Editing an antibody Fv against an archaeal YhbY family RNA-binding protein

Target sequence: MENLRKRLNTSKPSVRIGKAGTDNIIEEIKRQLEDNGLIKIRVLKAARSERSTGEIAKEVADATNSEIIQIVGNSFGLLRRRRSLHTR

Starting Fv: VH: QVQLVQSGAEVKKPGSSVKVSCKASGGSIVGNYIGWVRQAPGQGLEWVGSVDVFDGKTNYARKFQGRVTITADKSSNIAYMELTSLRFEDTAVYYCARLMVKYDNAEDKVRLKGINVWGQGTTVTVSS VL: QSALTQPPSASGSPGQSVTISCTGTYNDVGYGDYVSWYQQHAGKVPKLMIFEVDRRRSGVPDRFSGSKSGNTASLTVSGLQAEDEADYYCSSYDYSTGNLVFGGGTKLTVL

The predicted pose of the binder on its target:
């Protein structure tokens, strides 16, 4: 877990949430989680007028069935959940 | 969005070495694992090894252990594969590959799920 | 040479179904769910078709499907079309080494 947070801290965000909100980006976030296992998302000022970064992070995590592993300033990291149906 | 661009074709003599570069553009550096796969003429795909671009940790297929060195430059997002003591059977197309990964927190391991992006390939010909 | 065993060739007529097998060991195909399939047309780079045993990559037609049982994974191509003629490779994560391993490849011919 701490190693993953270090990766997030030193990485550029790959997705940014602006005034258009989250609707257009959910499939892209799912695709990046699928490919990379991990994603860093930046929340721009225009997206935060009515909701905090934390509230947006929860909404996105729920919509992508992923885990929030870090919220720092106006960015957050999501981790792809373990797929249990194919393991013993 | 990730693209992988490799260095140009090489003609080498037996006993020499080759170093192939792979520059990644686009995509996230988070979860940035680069693999190398080769394909001899008329033959199948063969795994060479991988590098975690974030920390430089490598894992080599047993067949190449001792002859291959895979490195990465995190700041430039370039990975390299160097193969030494070249033989005629090393003649192949060498692909770099962006790996799909899953983080296994319970065992503190990274699992490789497959290859989602391929470089264009670099032909290495070993000829006397 | 290959760690996973595939038939060297397979064939079918247009509209038929063909299944390509991929047999590994407990430590790779059998243990986990990181089996993937690649299509390679002559002179082209490989393309990811199926990952995690049975998940189609975006843009891959639904006539391509994957499954596994025990140490054997399978790729099924239904409704064969001429463009499906290519080489097909399976791959698996090998839990004993942490590397990927590949099958030897199957040349699919559409008759």
């Amino acid at each position: 877990m701490e190693n993953l947070r270090k990766r997030l801290n030193t990485s550029k965000p790959s997705v940014r949430i602006g005034k258009a909100g989250t609707d257009n980006i959910i499939e892209e976030i799912k695709r990046q989680l699928e490919d990379n296992g991990l994603i860093k998302i930046r929340v721009l000022k225009a997206a935060r007028s009515e909701r905090s970064t934390g509230e947006i992070a929860k909404e996105v995590a729920d919509a992508t069935n992923s885990e929030i592993i870090q919220i720092v300033g106006n960015s957050f990291g999501l981790l792809r959940r373990r797929r249990s149906l194919h393991t013993r | 969005q990730v693209q992988l661009v490799q260095s140009g074709a090489e003609v080498k003599k037996p006993g020499s070495s080759v170093k192939v570069s792979c520059k990644a553009s686009g995509g996230s550096i988070v979860g940035n694992y680069i693999g190398w796969v080769r394909q001899a003429p008329g033959q199948g795909l063969e795994w060479v090894g991988s590098v975690d671009v974030f920390d430089g940790k490598t894992n080599y297929a047993r067949k190449f252990q001792g002859r291959v060195t895979i490195t990465a430059d995190k700041s430039s997002n370039i990975a390299y594969m160097e193969l030494t003591s070249l033989r005629f059977e090393d003649t192949a197309v060498y692909y770099c590959a962006r790996l799909m990964v899953k983080y296994d927190n319970a065992e503190d391991k990274v699992r490789l799920k497959g290859i989602n992006v391929w470089g264009q390939g670099t032909t290495v010909t070993v000829s006397s | 040479q290959s760690a996973l065993t595939q038939p060297p060739s397979a064939s079918g007529s247009p509209g038929q179904s063909v299944t390509i097998s991929c047999t590994g060991t407990y430590n790779d195909v059998g243990y986990g769910d990181y089996v993937s399939w690649y299509q390679q047309h002559a002179g082209k780079v490989p393309k990811l078709m199926i990952f995690e045993v049975d998940r189609r990559r975006s843009g891959v037609p639904d006539r391509f499907s994957g499954s596994k049982s025990g140490n054997t994974a399978s790729l099924t191509v239904s409704g064969l079309q001429a463009e499906d003629e290519a080489d097909y490779y399976c791959s698996s994560y090998d839990y004993s080494t942490g590397n990927l391993v590949f099958g030897g490849g199957t040349k699919l011919t559409v008759l």

The site spans the target's N-terminal residues, including Leu4 and Arg7, the stretch from Glu34 to Leu38, and Leu79 with nearby Arg80, Arg82 and Arg83. CDR-H3 supplies much of the contact, flanked by CDR-H2 and CDR-L2. Structures and binding effects are all computed, and none is measured.

Binder residues carry VH or VL, and unprefixed residues belong to the target; numbering is sequential along each chain. Each variant is made from and compared with the template, the best design so far.

1. VH Met100 in CDR-H3 packs against Asp35. Can leucine take its place, as in VH M100L? The modelled interaction gets weaker, so the template stays. The variant cannot be placed on the target with confidence, which leaves its contacts unknown. Possibly the branched leucine fits less easily than a slender, flexible methionine.

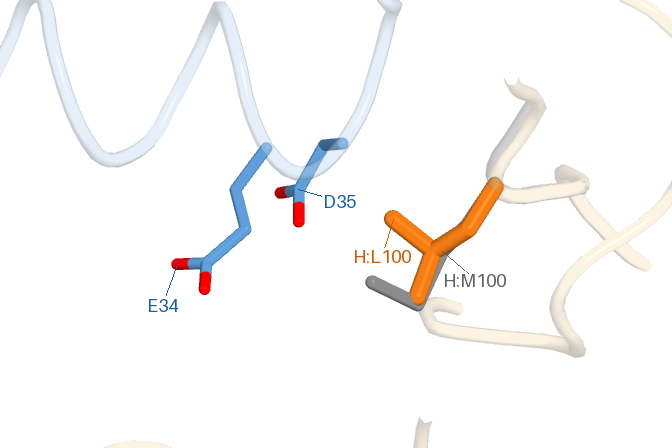
VH M100L overlaid on the template's pose near Glu34 and Asp35, with the old side chain gray, the new one orange and target residues blue. Each close-up shows one of several predicted models, with close polar atoms joined by dashes; some don't hold up in repeat predictions, and the text doesn't count them.

2. VH Lys102 in CDR-H3 lies against Arg80. What does VH K102Y do? It makes the modelled interaction much stronger and becomes the template. The tyrosine packs on Arg82, while VH Phe54 gains contact with Lys6 and VH Tyr103 with Arg7. Two salt bridges disappear, VH Asp55 to Arg7 and VH Asp104 to Arg82. The likely benefit is that a positive charge leaves an arginine-rich patch and a ring offers arginine a flat packing surface.

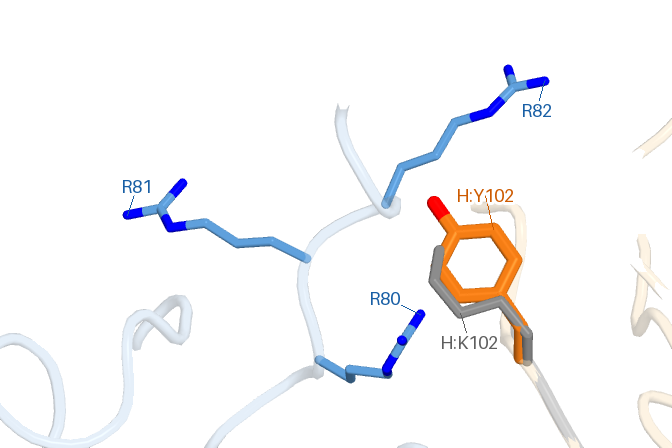
VH K102Y beside Arg80, Arg81 and Arg82.

3. VH Phe54 in CDR-H2 rests on Lys6 and Arg7. How does VH F54K fare? The modelled interaction gets much weaker, and the edit is dropped. No reliable pose emerges, but chemistry suggests a cause: a ring that covers two basic side chains gives way to a charge that would repel them.

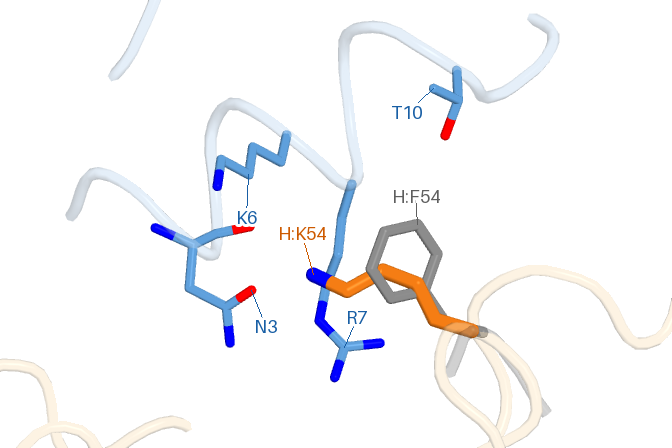
VH F54K overlaid on the template's pose near Asn3, Lys6, Arg7 and Thr10.

4. VH Val101 in CDR-H3 packs on Asn36 and makes a backbone-to-backbone hydrogen bond with Asp35. What follows from VH V101P? A stronger modelled interaction makes this the new template. Proline keeps the Asn36 contact, and VH Asn105 now reaches Leu4, although Asp35 loses both the backbone bond and its hydrogen bond from VH Asn116. Proline may repay those losses by holding the loop in a suitable shape.

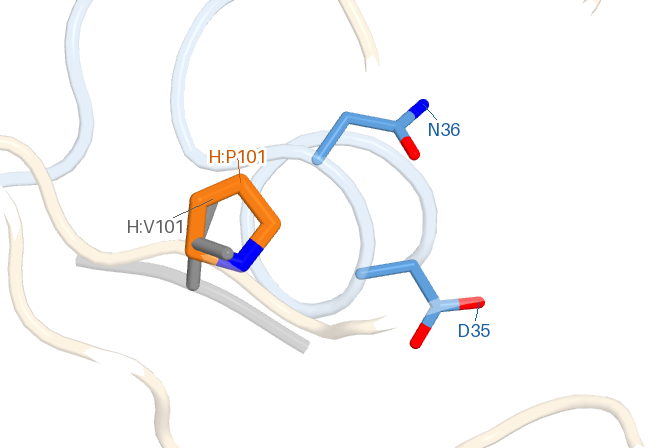
VH V101P beside Asp35 and Asn36.

5. VH Lys113 in CDR-H3 forms a salt bridge and a hydrogen bond with Glu34 but sits near the like-charged Arg80. VL Asp33 in CDR-L1 packs on Leu85. What happens with VH K113H/VL D33I? The modelled interaction weakens, and neither edit is kept. The pose shifts, with histidine only grazing Glu34 and Arg80 and isoleucine only grazing Leu85. Giving up contacts without replacing them is a plausible cause, though the two edits cannot be separated.

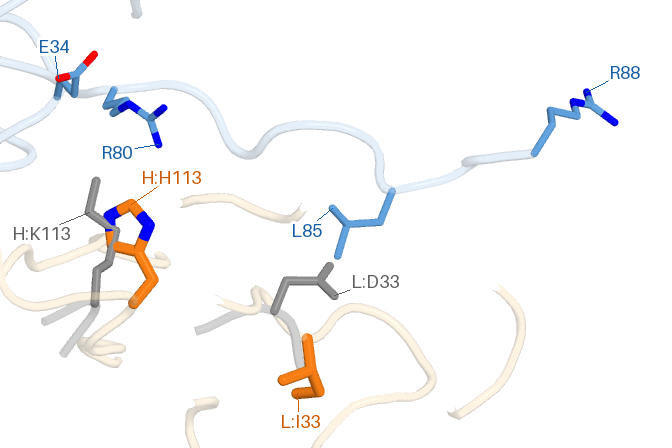
VH K113H/VL D33I with Glu34, Arg80, Leu85 and Arg88.

6. VL Glu52 in CDR-L2 forms salt bridges with Arg80 and Arg83, close to the like-charged Glu34. Does the shorter acid of VL E52D serve? The modelled interaction is far weaker, and glutamate stays. Aspartate keeps the Arg80 bridge and a backbone hydrogen bond to Arg83 but loses the Arg83 bridge. VH Asn105 also lets go of Met1 and Leu4. Spanning both arginines appears to need glutamate's extra methylene.

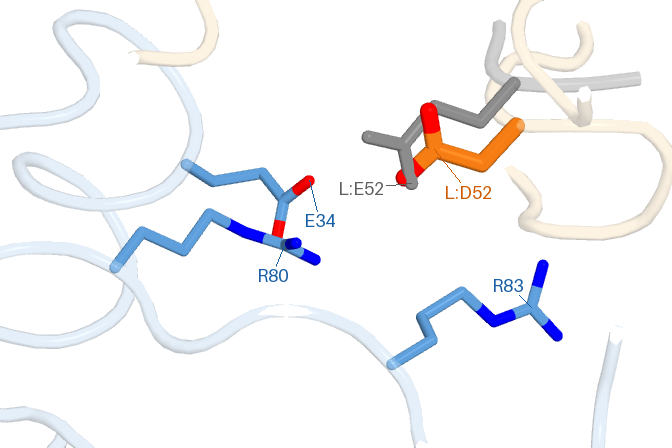
VL E52D among Glu34, Arg80 and Arg83.

7. VH Ala106 in CDR-H3 has no steady target contact, and VH Lys113 still holds Glu34 next to Arg80. What is the effect of VH A106P/K113E? The modelled interaction gets stronger, and both edits enter the template. Glutamate forms salt bridges with Arg80 and Arg82, VL Asp33 and VL Tyr34 also engage Arg82, and VH Asn116 regains Asp35. Turning repulsion into attraction is a natural explanation. However, the proline, which makes no steady contact, could contribute by stiffening the loop.

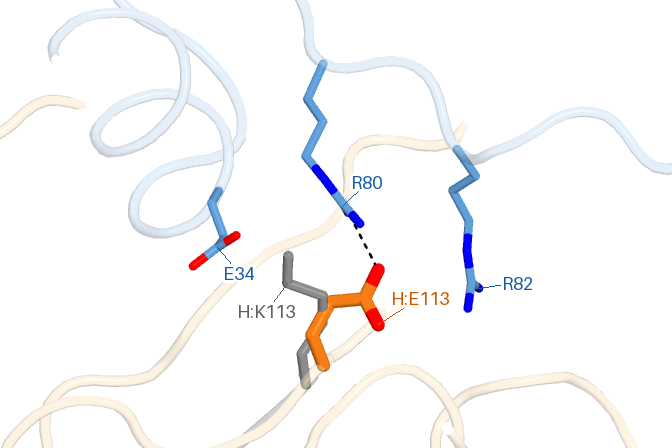
VH K113E with Glu34, Arg80 and Arg82.

8. In CDR-H1, VH Ile29 has no lasting contact and VH Tyr33 just brushes Arg7. Does VH I29V/Y33F matter? The modelled interaction holds about level, so the template stands. Valine likewise makes no steady contact, and phenylalanine still brushes Arg7. The lost methyl and hydroxyl groups seem to do little at this edge of the interface.

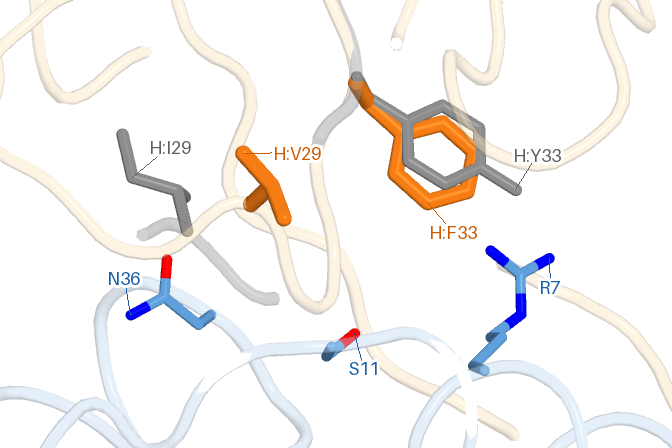
VH I29V/Y33F near Arg7, Ser11 and Asn36.

9. VH Tyr102 packs on Arg82. Is the aliphatic side chain of VH Y102L equivalent? The modelled interaction gets weaker, and tyrosine is retained. Leucine still touches Arg82, but that arginine loses its bonds to VH Glu113 and VL Asp33, pairs with VH Asp104 and lies near the like-charged VH Arg111. This suggests that the ring does more than replace a lysine's charge: it may also position Arg82 for its other partners.

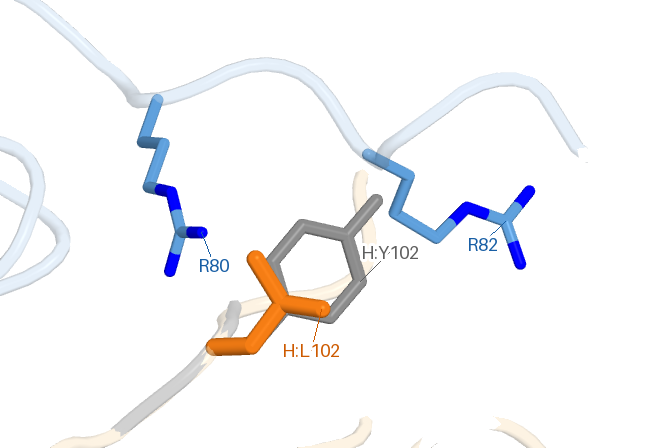
VH Y102L beside Arg80 and Arg82.

10. VH Asn105 in CDR-H3 hydrogen-bonds to the Met1 backbone and packs on Leu4 and Leu79, while VH Ile29 has no steady partner. Where does VH I29V/N105P lead? The result is a much weaker modelled interaction, and the pair is discarded. The pose moves, and neither new residue holds the target. VH Pro101 loses Asn36 and VH Tyr103 loses Arg7. The new proline is the likelier cause, since it cannot donate a hydrogen bond and constrains the main contact loop.

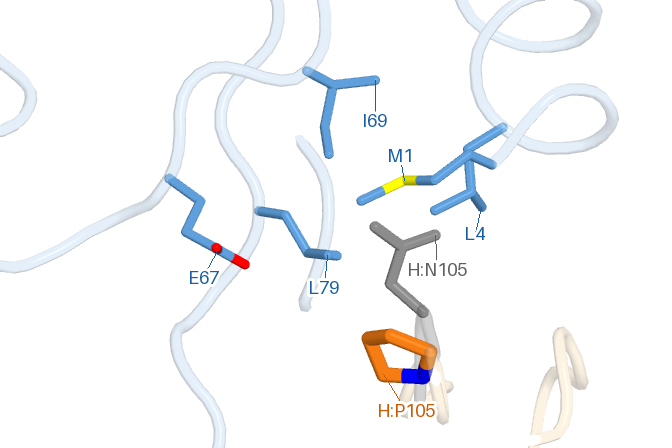
VH N105P with Met1, Leu4, Glu67, Ile69 and Leu79.

11. With VH Ile29 making no steady contact, what does VH I29V do alone? The modelled interaction is essentially unchanged, and the template remains. Valine makes only a glancing contact with Asn36. Its tolerance here points to VH N105P, alone or in combination, as the source of the previous loss.

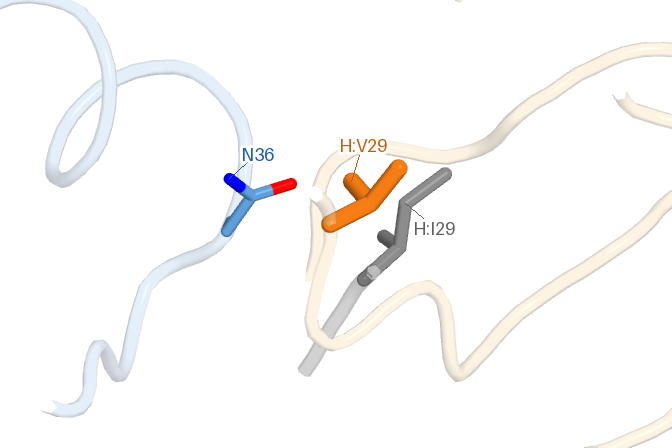
VH I29V near Asn36.

12. VL Arg55 in CDR-L2 forms a salt bridge with Glu34 and packs on Arg83, close to the positive charges of both Arg80 and Arg83. How does VL R55K compare? The modelled interaction is about as strong as before, and the edit is not adopted. Lysine remains near Arg80 but gives up Glu34 and Arg83. Lost attraction and relieved repulsion may roughly cancel.

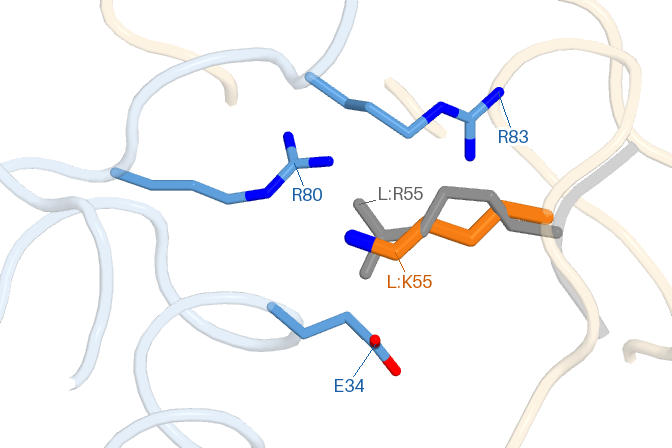
VL R55K among Glu34, Arg80 and Arg83.

13. VL Asp54 in CDR-L2 makes a salt bridge with Arg83. What comes of removing its charge with VL D54N? Little changes in the modelled interaction, so the template keeps aspartate. Asparagine hydrogen-bonds to the same arginine. A neutral polar partner appears sufficient, perhaps because VL Glu52 already offers Arg83 a negative charge.

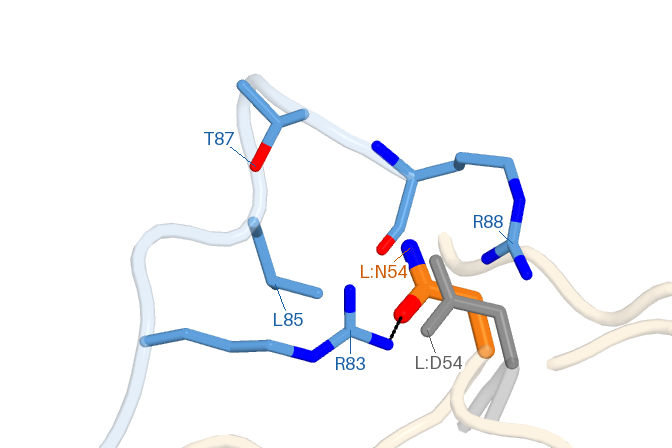
VL D54N with Arg83, Leu85, Thr87 and Arg88.

14. VL Asp33 now has a backbone hydrogen bond with Arg82. What does the longer acid of VL D33E bring? The modelled interaction comes out weaker, and the edit is left behind. Glutamate does form a salt bridge with Arg82, but VL Glu52 stops packing on that arginine and VH Arg111 comes close to it. VL Arg55 also loses its packing on Arg83, and VH Asn105 trades Met1 for Glu67. The new bridge seems to cost more in rearrangement than it returns.

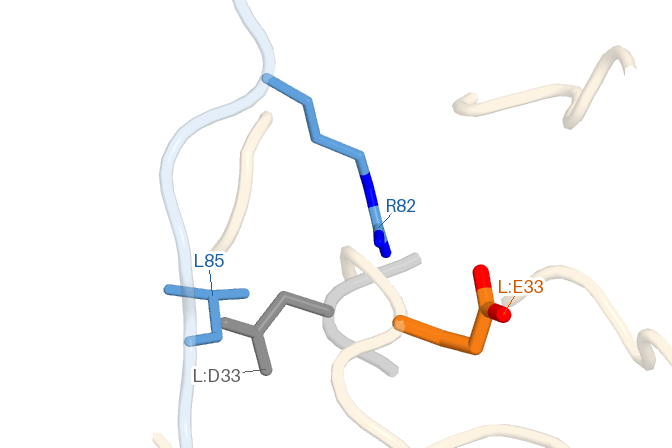
VL D33E beside Arg82 and Leu85.

15. VH Tyr103 in CDR-H3 packs on Leu4, Arg7, Gly37, Leu38 and Leu79, and VH Asn105 touches Met1, Leu4 and Leu79. How does VH Y103F/N105P perform? It weakens the modelled interaction and is set aside. Phenylalanine keeps all the ring's partners except Leu79. This time proline packs on Met1, Leu4 and Leu79, though without the hydrogen bond to Met1. That bond is missing in both variants with VH Pro105 and may matter, but the tyrosine hydroxyl's role is not isolated.

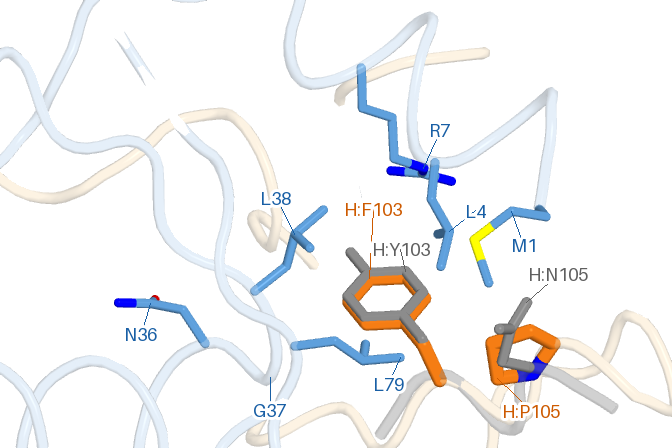
VH Y103F/N105P with Met1, Leu4, Arg7, Asn36, Gly37, Leu38 and Leu79.

16. VL Phe51, a framework residue, packs on Glu34. What changes with VL F51L? The modelled interaction stays much the same, as does the template. Leucine packs on Glu34 too, suggesting that this contact needs some nonpolar bulk but no ring.

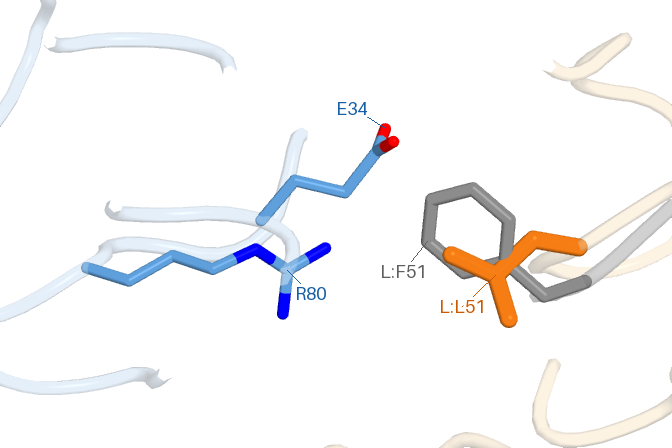
VL F51L near Glu34 and Arg80.

17. VH Leu99 in CDR-H3 only skims Asp35. What happens with the positive charge of VH L99R? The modelled interaction becomes far weaker, and leucine stays. The variant has no dependable pose, so contacts cannot explain the loss. Leucine may support the loop from within, where a long charged side chain would be disruptive.

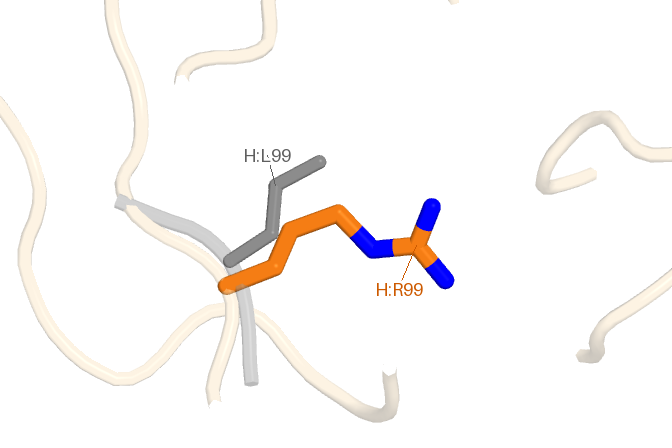
VH L99R overlaid on the template's pose, with no target residue close enough to draw.

The best design overall is variant 7, carrying VH V101P/K102Y/A106P/K113E. Its modelled interaction is much stronger than the starting Fv's, and its interface is predicted with confidence.

Final Fv: VH: QVQLVQSGAEVKKPGSSVKVSCKASGGSIVGNYIGWVRQAPGQGLEWVGSVDVFDGKTNYARKFQGRVTITADKSSNIAYMELTSLRFEDTAVYYCARLMPYYDNPEDKVRLEGINVWGQGTTVTVSS VL: QSALTQPPSASGSPGQSVTISCTGTYNDVGYGDYVSWYQQHAGKVPKLMIFEVDRRRSGVPDRFSGSKSGNTASLTVSGLQAEDEADYYCSSYDYSTGNLVFGGGTKLTVL

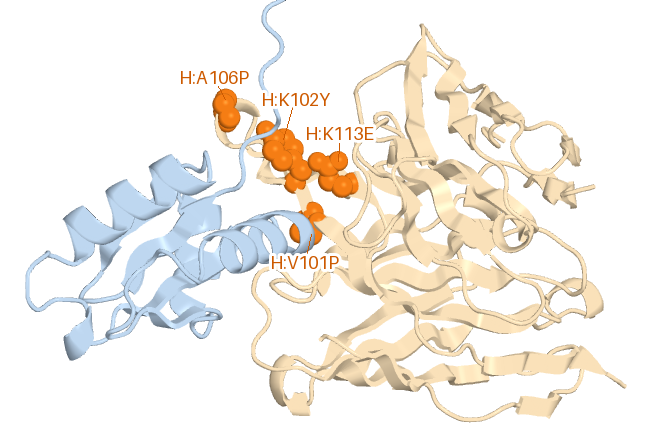
The final complex, with the target pale blue, the binder pale orange and the side chains that differ from the start as orange spheres.

Against this target, the predictions favor meeting the arginines with rings and well-placed acids. Arg80, Arg82 and Arg83 are best served by tyrosine at VH 102, glutamate at VL 52, aspartate at VL 33 and probably glutamate at VH 113, which arrives together with VH Pro106. Lys6 and Arg7 suit the ring of VH Phe54, with VH Asp52 bridging to Arg7. VH Tyr103 and VH Asn105 cover the nonpolar patch around Leu4 and Leu79, while the Glu34 to Asn36 stretch favors methionine at VH 100 and proline at VH 101. Conservative edits are tolerated at VH 29 and 33 and at VL 51, 54 and 55.

The predictions argue against positive charge at VH 54, 99 and 102, leucine at VH 100, changes in acid length at VL 33 and 52, and probably proline at VH 105. They also discourage judging an edit by one added salt bridge: the bridge from VH Asp104 to Arg82 returns in several variants with weaker modelled interactions and is absent from the best design.